User: The target is a DinB family protein from Deinococcus: MKTLPLTYRDYFTPQDLEGFSPQISRLVYGLEYVRANTLFAVQGLTTAQLDTQVLPGGNTTGMLLAHFAGTESGYQQLTFQGNENGFKRPENLLGAAGLRERDDDWLAHTFRPWDWTFDVSPQWCWFHVIEDELRHQGQIAILRKELERREQA
The starting minibinder is: MIKTRIVKLGDNSFILVLDIYKDDDGKEKVNGVLFYLPSEKEIKTGEYPPLLIPVATIEKDDDWEEKMVEKAKEALEENGYDVDDMEVEED

A model of the two together, with the target as the first chain:
Amino acid sequence: MKTLPLTYRDYFTPQDLEGFSPQISRLVYGLEYVRANTLFAVQGLTTAQLDTQVLPGGNTTGMLLAHFAGTESGYQQLTFQGNENGFKRPENLLGAAGLRERDDDWLAHTFRPWDWTFDVSPQWCWFHVIEDELRHQGQIAILRKELERREQA
Amino acid sequence: MIKTRIVKLGDNSFILVLDIYKDDDGKEKVNGVLFYLPSEKEIKTGEYPPLLIPVATIEKDDDWEEKMVEKAKEALEENGYDVDDMEVEED
Repeated sequence: MKTLPLTYRDYFTPQDLEGFSPQISRLVYGLEYVRANTLFAVQGLTTAQLDTQVLPGGNTTGMLLAHFAGTESGYQQLTFQGNENGFKRPENLLGAAGLRERDDDWLAHTFRPWDWTFDVSPQWCWFHVIEDELRHQGQIAILRKELERREQA
Repeated sequence: MIKTRIVKLGDNSFILVLDIYKDDDGKEKVNGVLFYLPSEKEIKTGEYPPLLIPVATIEKDDDWEEKMVEKAKEALEENGYDVDDMEVEED
């Protein structure tokens, strides 16, 4: 059984975390793994680079980081509080401490948010937080390549 | 509107991400989050401190940036950092 905090090597062997339900444990592993890889991808960028809009109307790297925090905040508000309007109202993240207070039965329960016509679970919501950040890591990689190219010009 | 700042504490670096928005009542607010930037050594070893530190949500008054920097100092102190030599790189 493992205890927080995790290190990067730990992400390769997810297991039960002391004080957490088994599926909540694996969710914490995934959230921390994707976040670590995001921060590896932005390491060494300057404030100017983080705030550069590479494509007209496109996201900056800083905007993508804010999006990751805002998406996690939005699903925290949706799943912990039932607040369907939280995606435009960021709140402070609870991280693993918030998930610690939930168990696998909570993770699997179902509800129907917004105007959707089918049920979802907190398990899908928190998987989507991971998946969304992972998808945007590819965007960060592309932005970084262009920023590095501009520094050589 | 999103703004970022690099925060330095000795050999440690963070990105302070600032999200300026309007709440349901039309009041301007600022949310701050710190992302720890692992060193190349920490990336290789895989051993690093927590990567995300929530800071605060404050009202966007005339002094909001100075207030957010002070909130960031408080959050860093709560996480065990010595903030005496903290530097914030401006855009």

Expert: Every structure and outcome here reflects a computed prediction of the interface, not a laboratory measurement.

User: The first step is p.Lys3Arg with p.Asp24Glu. Binder Lys3 grazes target Asp51, and binder Asp24 forms a salt bridge with target Arg89. Is binding impaired?

Expert: No, predicted binding is preserved. Both contacts persist, probably because each mutation keeps its charge. The starting design remains the current lead.

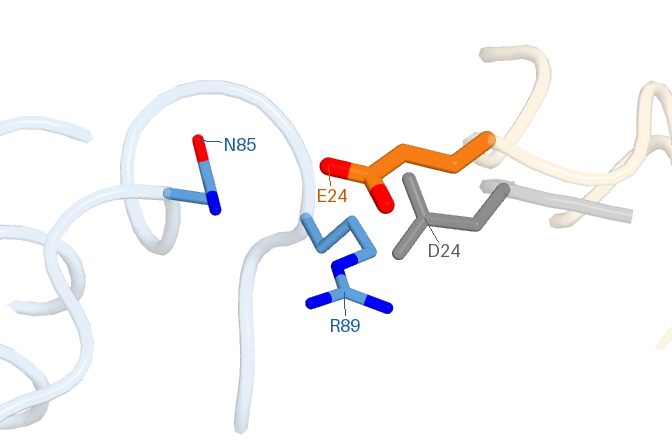
Binder p.Asp24Glu beside target Asn85 and Arg89, with the old side chain gray, the new one orange and target residues blue. The close-ups each come from a single predicted structure, whose polar contacts are dashed; the description keeps to bonds found in a majority of the models.

User: Are p.Asp19Ser and p.Ile43Thr likely to strengthen binding? The aspartate brushes target Pro90; the isoleucine rests against target Phe40.

Expert: Yes, likely, and both carry forward. The serine skims target Ala66 and the threonine still meets Phe40, which leaves the gain unexplained.

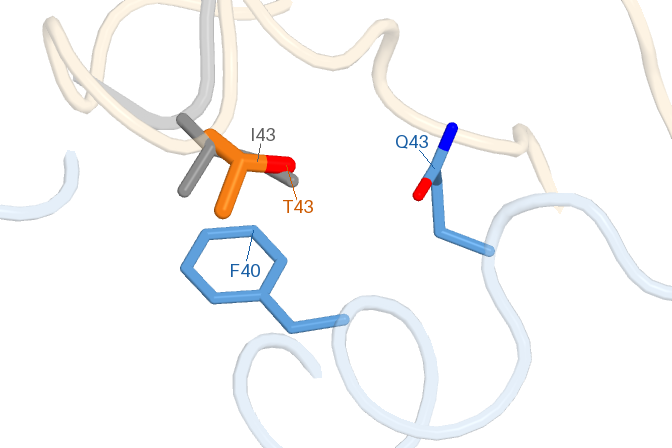
Binder p.Ile43Thr beside target Phe40 and Gln43.

User: Binder Val17 sits against target Leu65 and Ala66, and binder Thr43 against target Phe40. Is the p.Val17Tyr, p.Thr43Val variant a weaker or stronger partner?

Expert: Much weaker, the prediction suggests, with no reliable placement on the target. Tyrosine may be too bulky between strand and target helix, though neither mutation is tested alone.

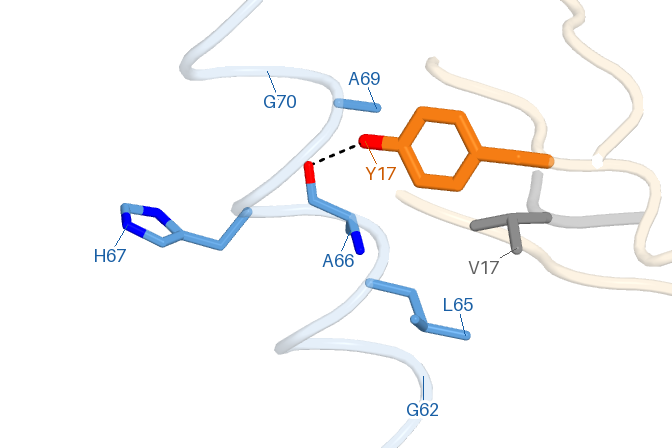
Binder p.Val17Tyr near target Leu65, Ala66 and Ala69.

User: Would p.Ile6Gln with p.Thr43Leu strengthen the grip? The isoleucine contacts target Thr47, with a backbone hydrogen bond too; the threonine touches target Phe40.

Expert: No, the modelled grip weakens sharply, and no convincing complex emerges. Losing a nonpolar strand contact might contribute, but so might the leucine.

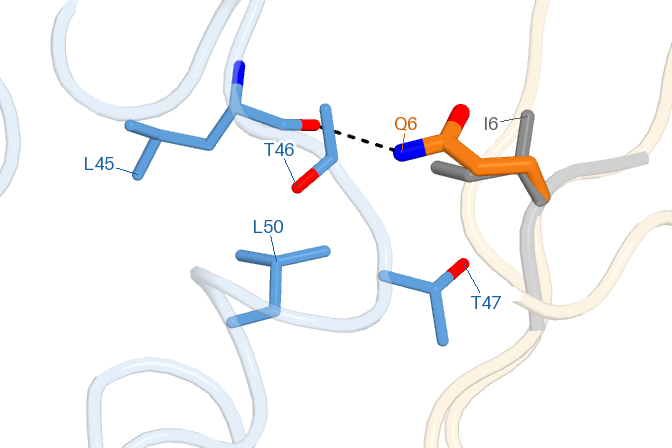
Binder p.Ile6Gln near target Thr47 and Leu50.

User: Does p.Thr43Lys with p.Ile53Pro improve binding, or is it a liability? The threonine meets target Phe40, while the isoleucine, in a loop, has no lasting contact.

Expert: It greatly improves predicted binding and becomes the current lead. The lysine retains target Phe40, and the proline reaches target Leu93. Proline may stiffen the loop while adding hydrophobic contact, although the lysine could share the credit.

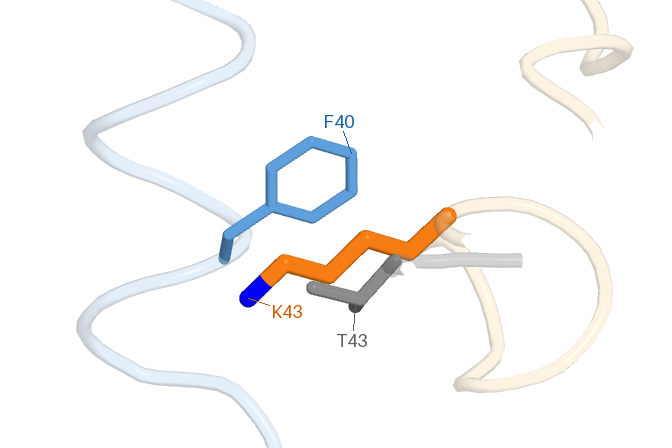
Binder p.Thr43Lys beside target Phe40.

User: Is binding impaired by p.Leu51Glu with p.Pro53Ile? The leucine lies against target Ala36 and Leu39, the proline against Leu93.

Expert: Yes, severely impaired in the prediction. The glutamate only brushes target Leu39, and the isoleucine loses Leu93. A charge probably suits this nonpolar patch poorly, and removing proline may compound the damage.

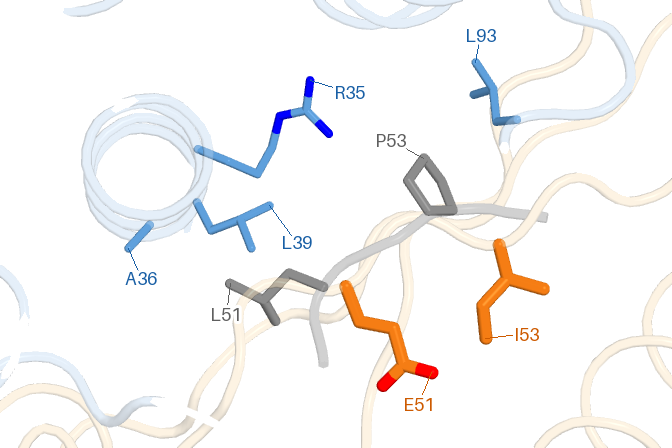
Binder p.Leu51Glu and p.Pro53Ile near target Ala36, Leu39 and Leu93.

User: Are p.Ser19Asp and p.Glu90Gln likely to strengthen binding? The old residues just graze target Ala66 and Thr47, respectively.

Expert: Yes, likely; both are kept. The aspartate forms a salt bridge with target Arg89, while the glutamine has no stable partner. Since removing this aspartate earlier also accompanied a gain, its value may depend on context, or the companion mutations may matter more.

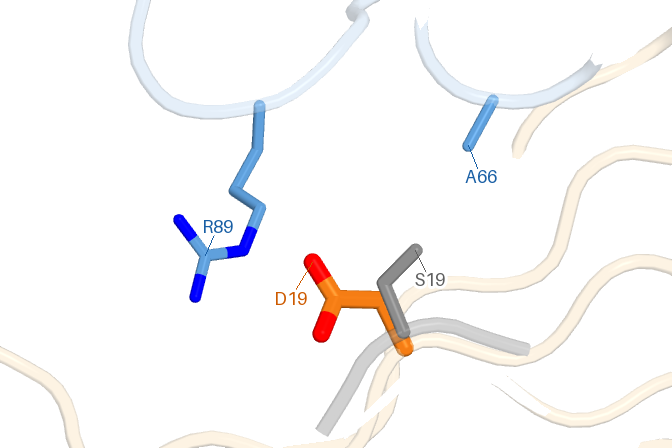
Binder p.Ser19Asp near target Ala66 and Arg89.

User: Binder Leu37 contacts target Leu39, and binder Val55 contacts target Pro90 and Glu91. Is the p.Leu37Asn, p.Val55Phe variant a weaker or stronger partner?

Expert: Stronger, it appears from the model, making it the current lead. The asparagine merely skims target Gln43 and Gly44. The phenylalanine keeps valine's partners and adds target Ala69, Ser73 and a backbone hydrogen bond to Asn92. Its ring plausibly fills space between the target's helix and loop.

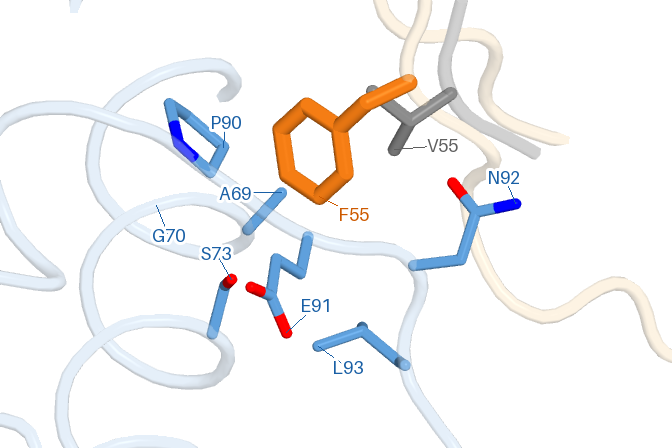
Binder p.Val55Phe near target Ala69, Ser73, Pro90, Glu91 and Asn92.

User: Would p.Lys3Tyr with p.Pro38Ser strengthen the grip? The lysine grazes target Asp51; the proline nestles against target Leu39 and Phe40.

Expert: No, the predicted grip is far weaker. The tyrosine stays peripheral, and the serine only brushes target Gln43. Uncovering the hydrophobic pair is a likely cost.

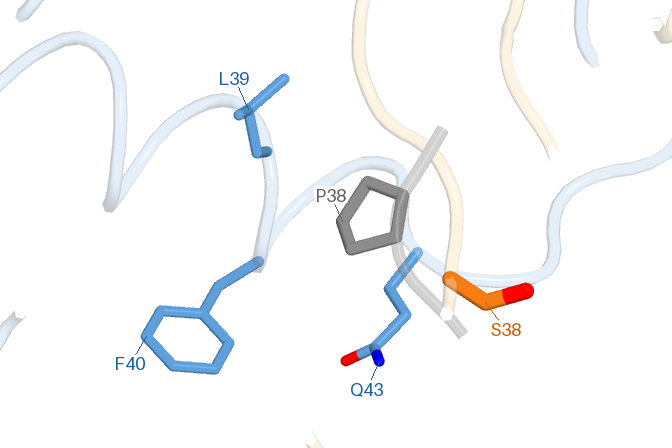
Binder p.Pro38Ser near target Leu39, Phe40 and Gln43.

User: Does p.Phe35Tyr with p.Tyr36Asp improve binding, or is it a liability? Binder Phe35 spans target Arg35, Leu39, Leu65 and Ala69; its neighbor Tyr36 scarcely reaches Leu39.

Expert: It is a major predicted liability. The new tyrosine hydrogen-bonds to the target backbone at Leu65 and Ala69, the aspartate stays marginal, and binder Leu52 loses target Leu93 and Leu94. Burying a hydroxyl may cost more than those bonds repay, or aspartate may unsettle the strand.

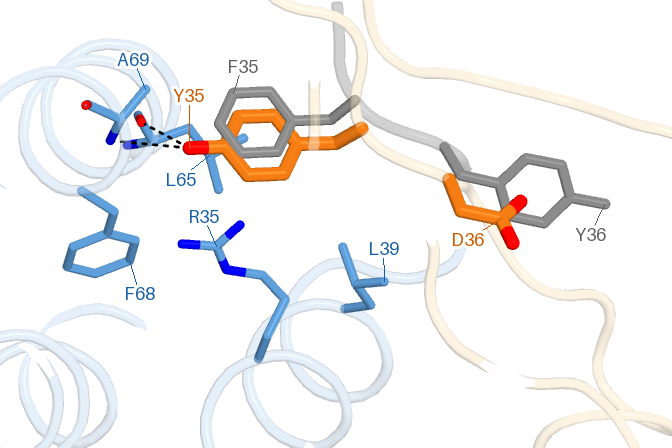
Binder p.Phe35Tyr and p.Tyr36Asp near target Arg35, Leu39, Leu65 and Ala69.

User: Is binding impaired by p.Ile6Phe with p.Pro54Val? The isoleucine leans on target Thr47; the proline lightly touches target Asn92.

Expert: Yes, computed binding is impaired. The phenylalanine adds target Thr46 and Leu50, and the valine still grazes Asn92, so the contacts do not explain the decline.

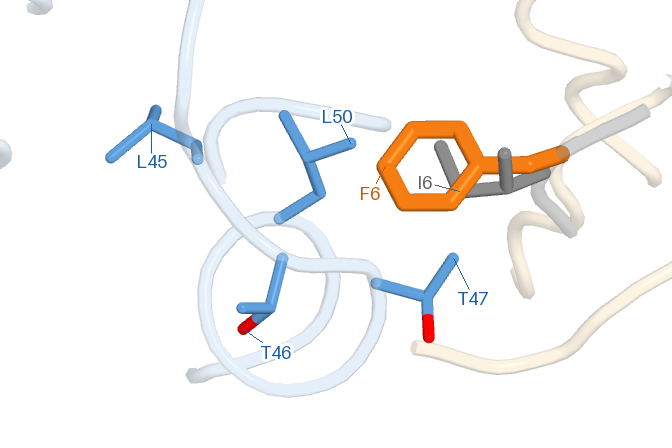
Binder p.Ile6Phe near target Thr46, Thr47 and Leu50.

User: Binder Glu42 skims target Phe40. Binder Lys43 contacts target Phe40 and Gln43, hydrogen-bonds to the Phe40 backbone, and sits near the target's likewise positive Arg144. Is the p.Glu42Met, p.Lys43Arg variant a weaker or stronger partner?

Expert: Far weaker, by prediction. The methionine remains marginal, and the arginine keeps target Phe40 and the hydrogen bond but loses Gln43. Contacts shift elsewhere too, so the pair may disturb how the binder sits.

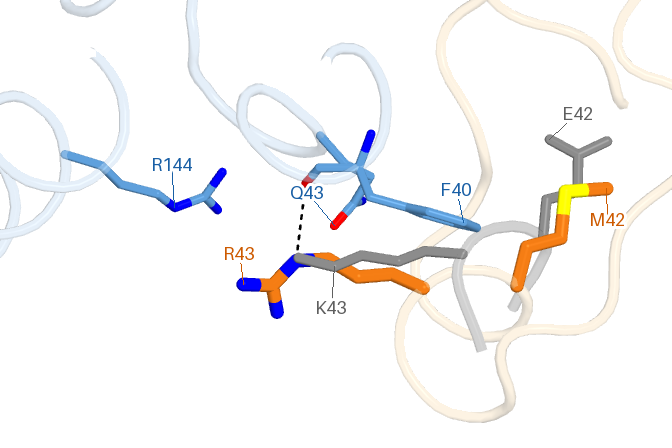
Binder p.Lys43Arg and p.Glu42Met near target Phe40, Gln43 and Arg144.

User: Would p.Glu42Asn with p.Phe55Gly strengthen the grip? The glutamate brushes target Phe40; the phenylalanine engages target Ala69, Ser73 and Pro90 through Asn92.

Expert: No, it weakens the modelled grip. The asparagine stays peripheral, while the glycine only grazes the target loop and loses the helix. That supports a space-filling role for the ring.

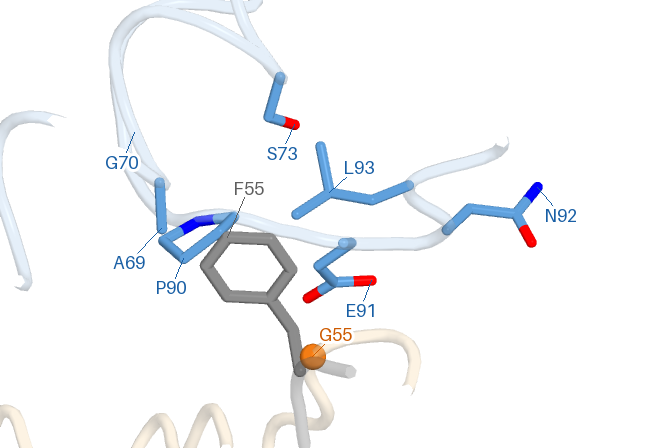
Binder p.Phe55Gly near target Ala69, Ser73, Pro90, Glu91 and Asn92.

User: Does p.Ser39Thr with p.Gln90Ser improve binding, or is it a liability? Binder Ser39 just reaches target Gln43; binder Gln90 has no persistent contact.

Expert: It is expected to be a liability. The new residues only skim target Gln43 and Thr47, respectively, offering no clear reason.

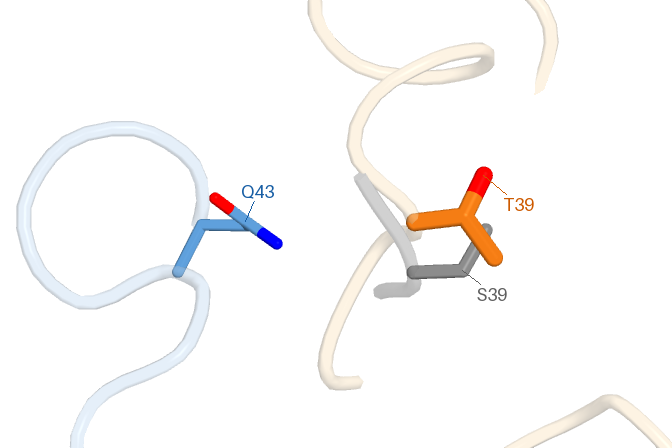
Binder p.Ser39Thr beside target Gln43.

User: Is binding impaired by p.Glu42Ile with p.Asp91Leu? The glutamate grazes target Phe40; the aspartate lies near the similarly charged target Asp51.

Expert: Yes, predicted binding is badly impaired. The leucine removes that charge pairing but finds no partner, and the isoleucine brushes target Phe40 and Gln43. Binder Lys43 loses its hydrogen bond and its contact with Gln43, perhaps outweighing any relief from repulsion.

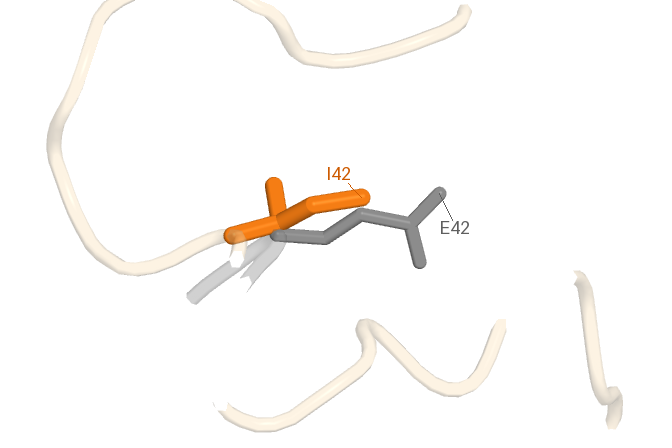
Binder p.Glu42Ile, with no target residue close enough to draw.

User: Are p.Ile2Phe and p.Glu40Lys likely to strengthen binding? The isoleucine rests on target Met63; the glutamate skims target Gln43.

Expert: No, they are predicted to weaken it greatly. The phenylalanine adds target Ala66 and the new lysine meets target Gly44, but binder Lys43 again loses the same hydrogen bond and Gln43 contact. Reversing a charge may displace its helix.

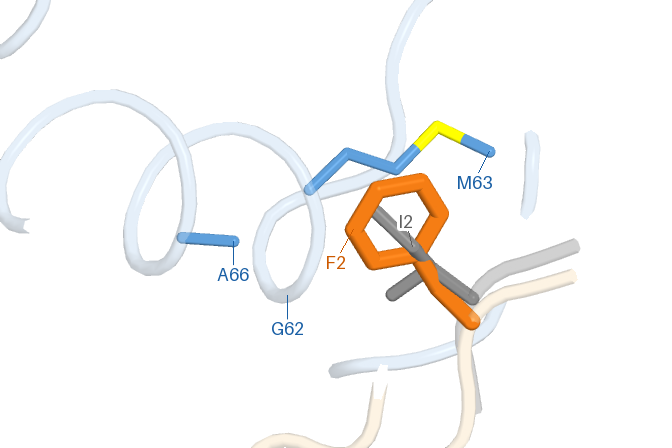
Binder p.Ile2Phe near target Gly62, Met63 and Ala66.

User: Which design comes out best overall?

Expert: The current lead from the eighth step, carrying p.Leu37Asn, p.Ile43Lys, p.Ile53Pro, p.Val55Phe and p.Glu90Gln. Its interface is confidently modelled, and its predicted binding is far better than the starting design's. Its sequence is: MIKTRIVKLGDNSFILVLDIYKDDDGKEKVNGVLFYNPSEKEKKTGEYPPLLPPFATIEKDDDWEEKMVEKAKEALEENGYDVDDMEVEQD

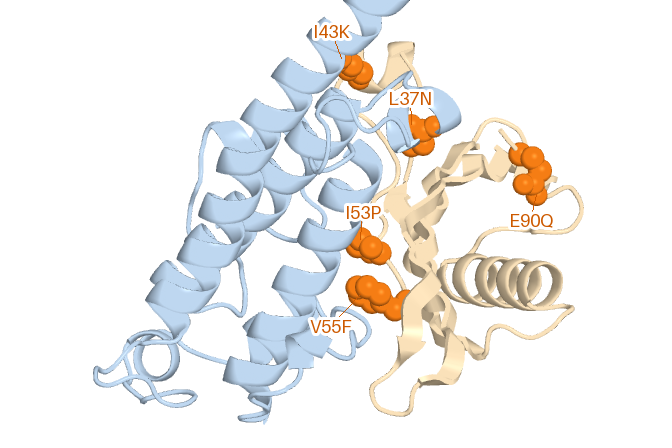
The final complex, with the target pale blue, the binder pale orange and side chains differing from the start as orange spheres.

User: What does this target want from a binder?

Expert: The predictions favor closely fitted nonpolar side chains. Binder Ile2, Ile6, Ile15 and Val17 cover target Met63, Thr47, Leu50 and Leu65, while binder Thr4 hydrogen-bonds to target Asp51. Binder Phe35, Pro38 and Tyr48 set rings against the patch around target Leu39 and Phe40, where binder Lys43 adds a long side chain and a hydrogen bond. Binder Leu52, Pro53 and an aromatic Phe55 hold the target loop from Pro90 to Gly95.

They disfavor large aromatics at binder positions 2, 6 and 17, added polarity at 6, 35, 38 and 51, glycine at 55, and replacing binder Glu40 or Glu42. Because the mutations come in pairs, each of these preferences remains an inference.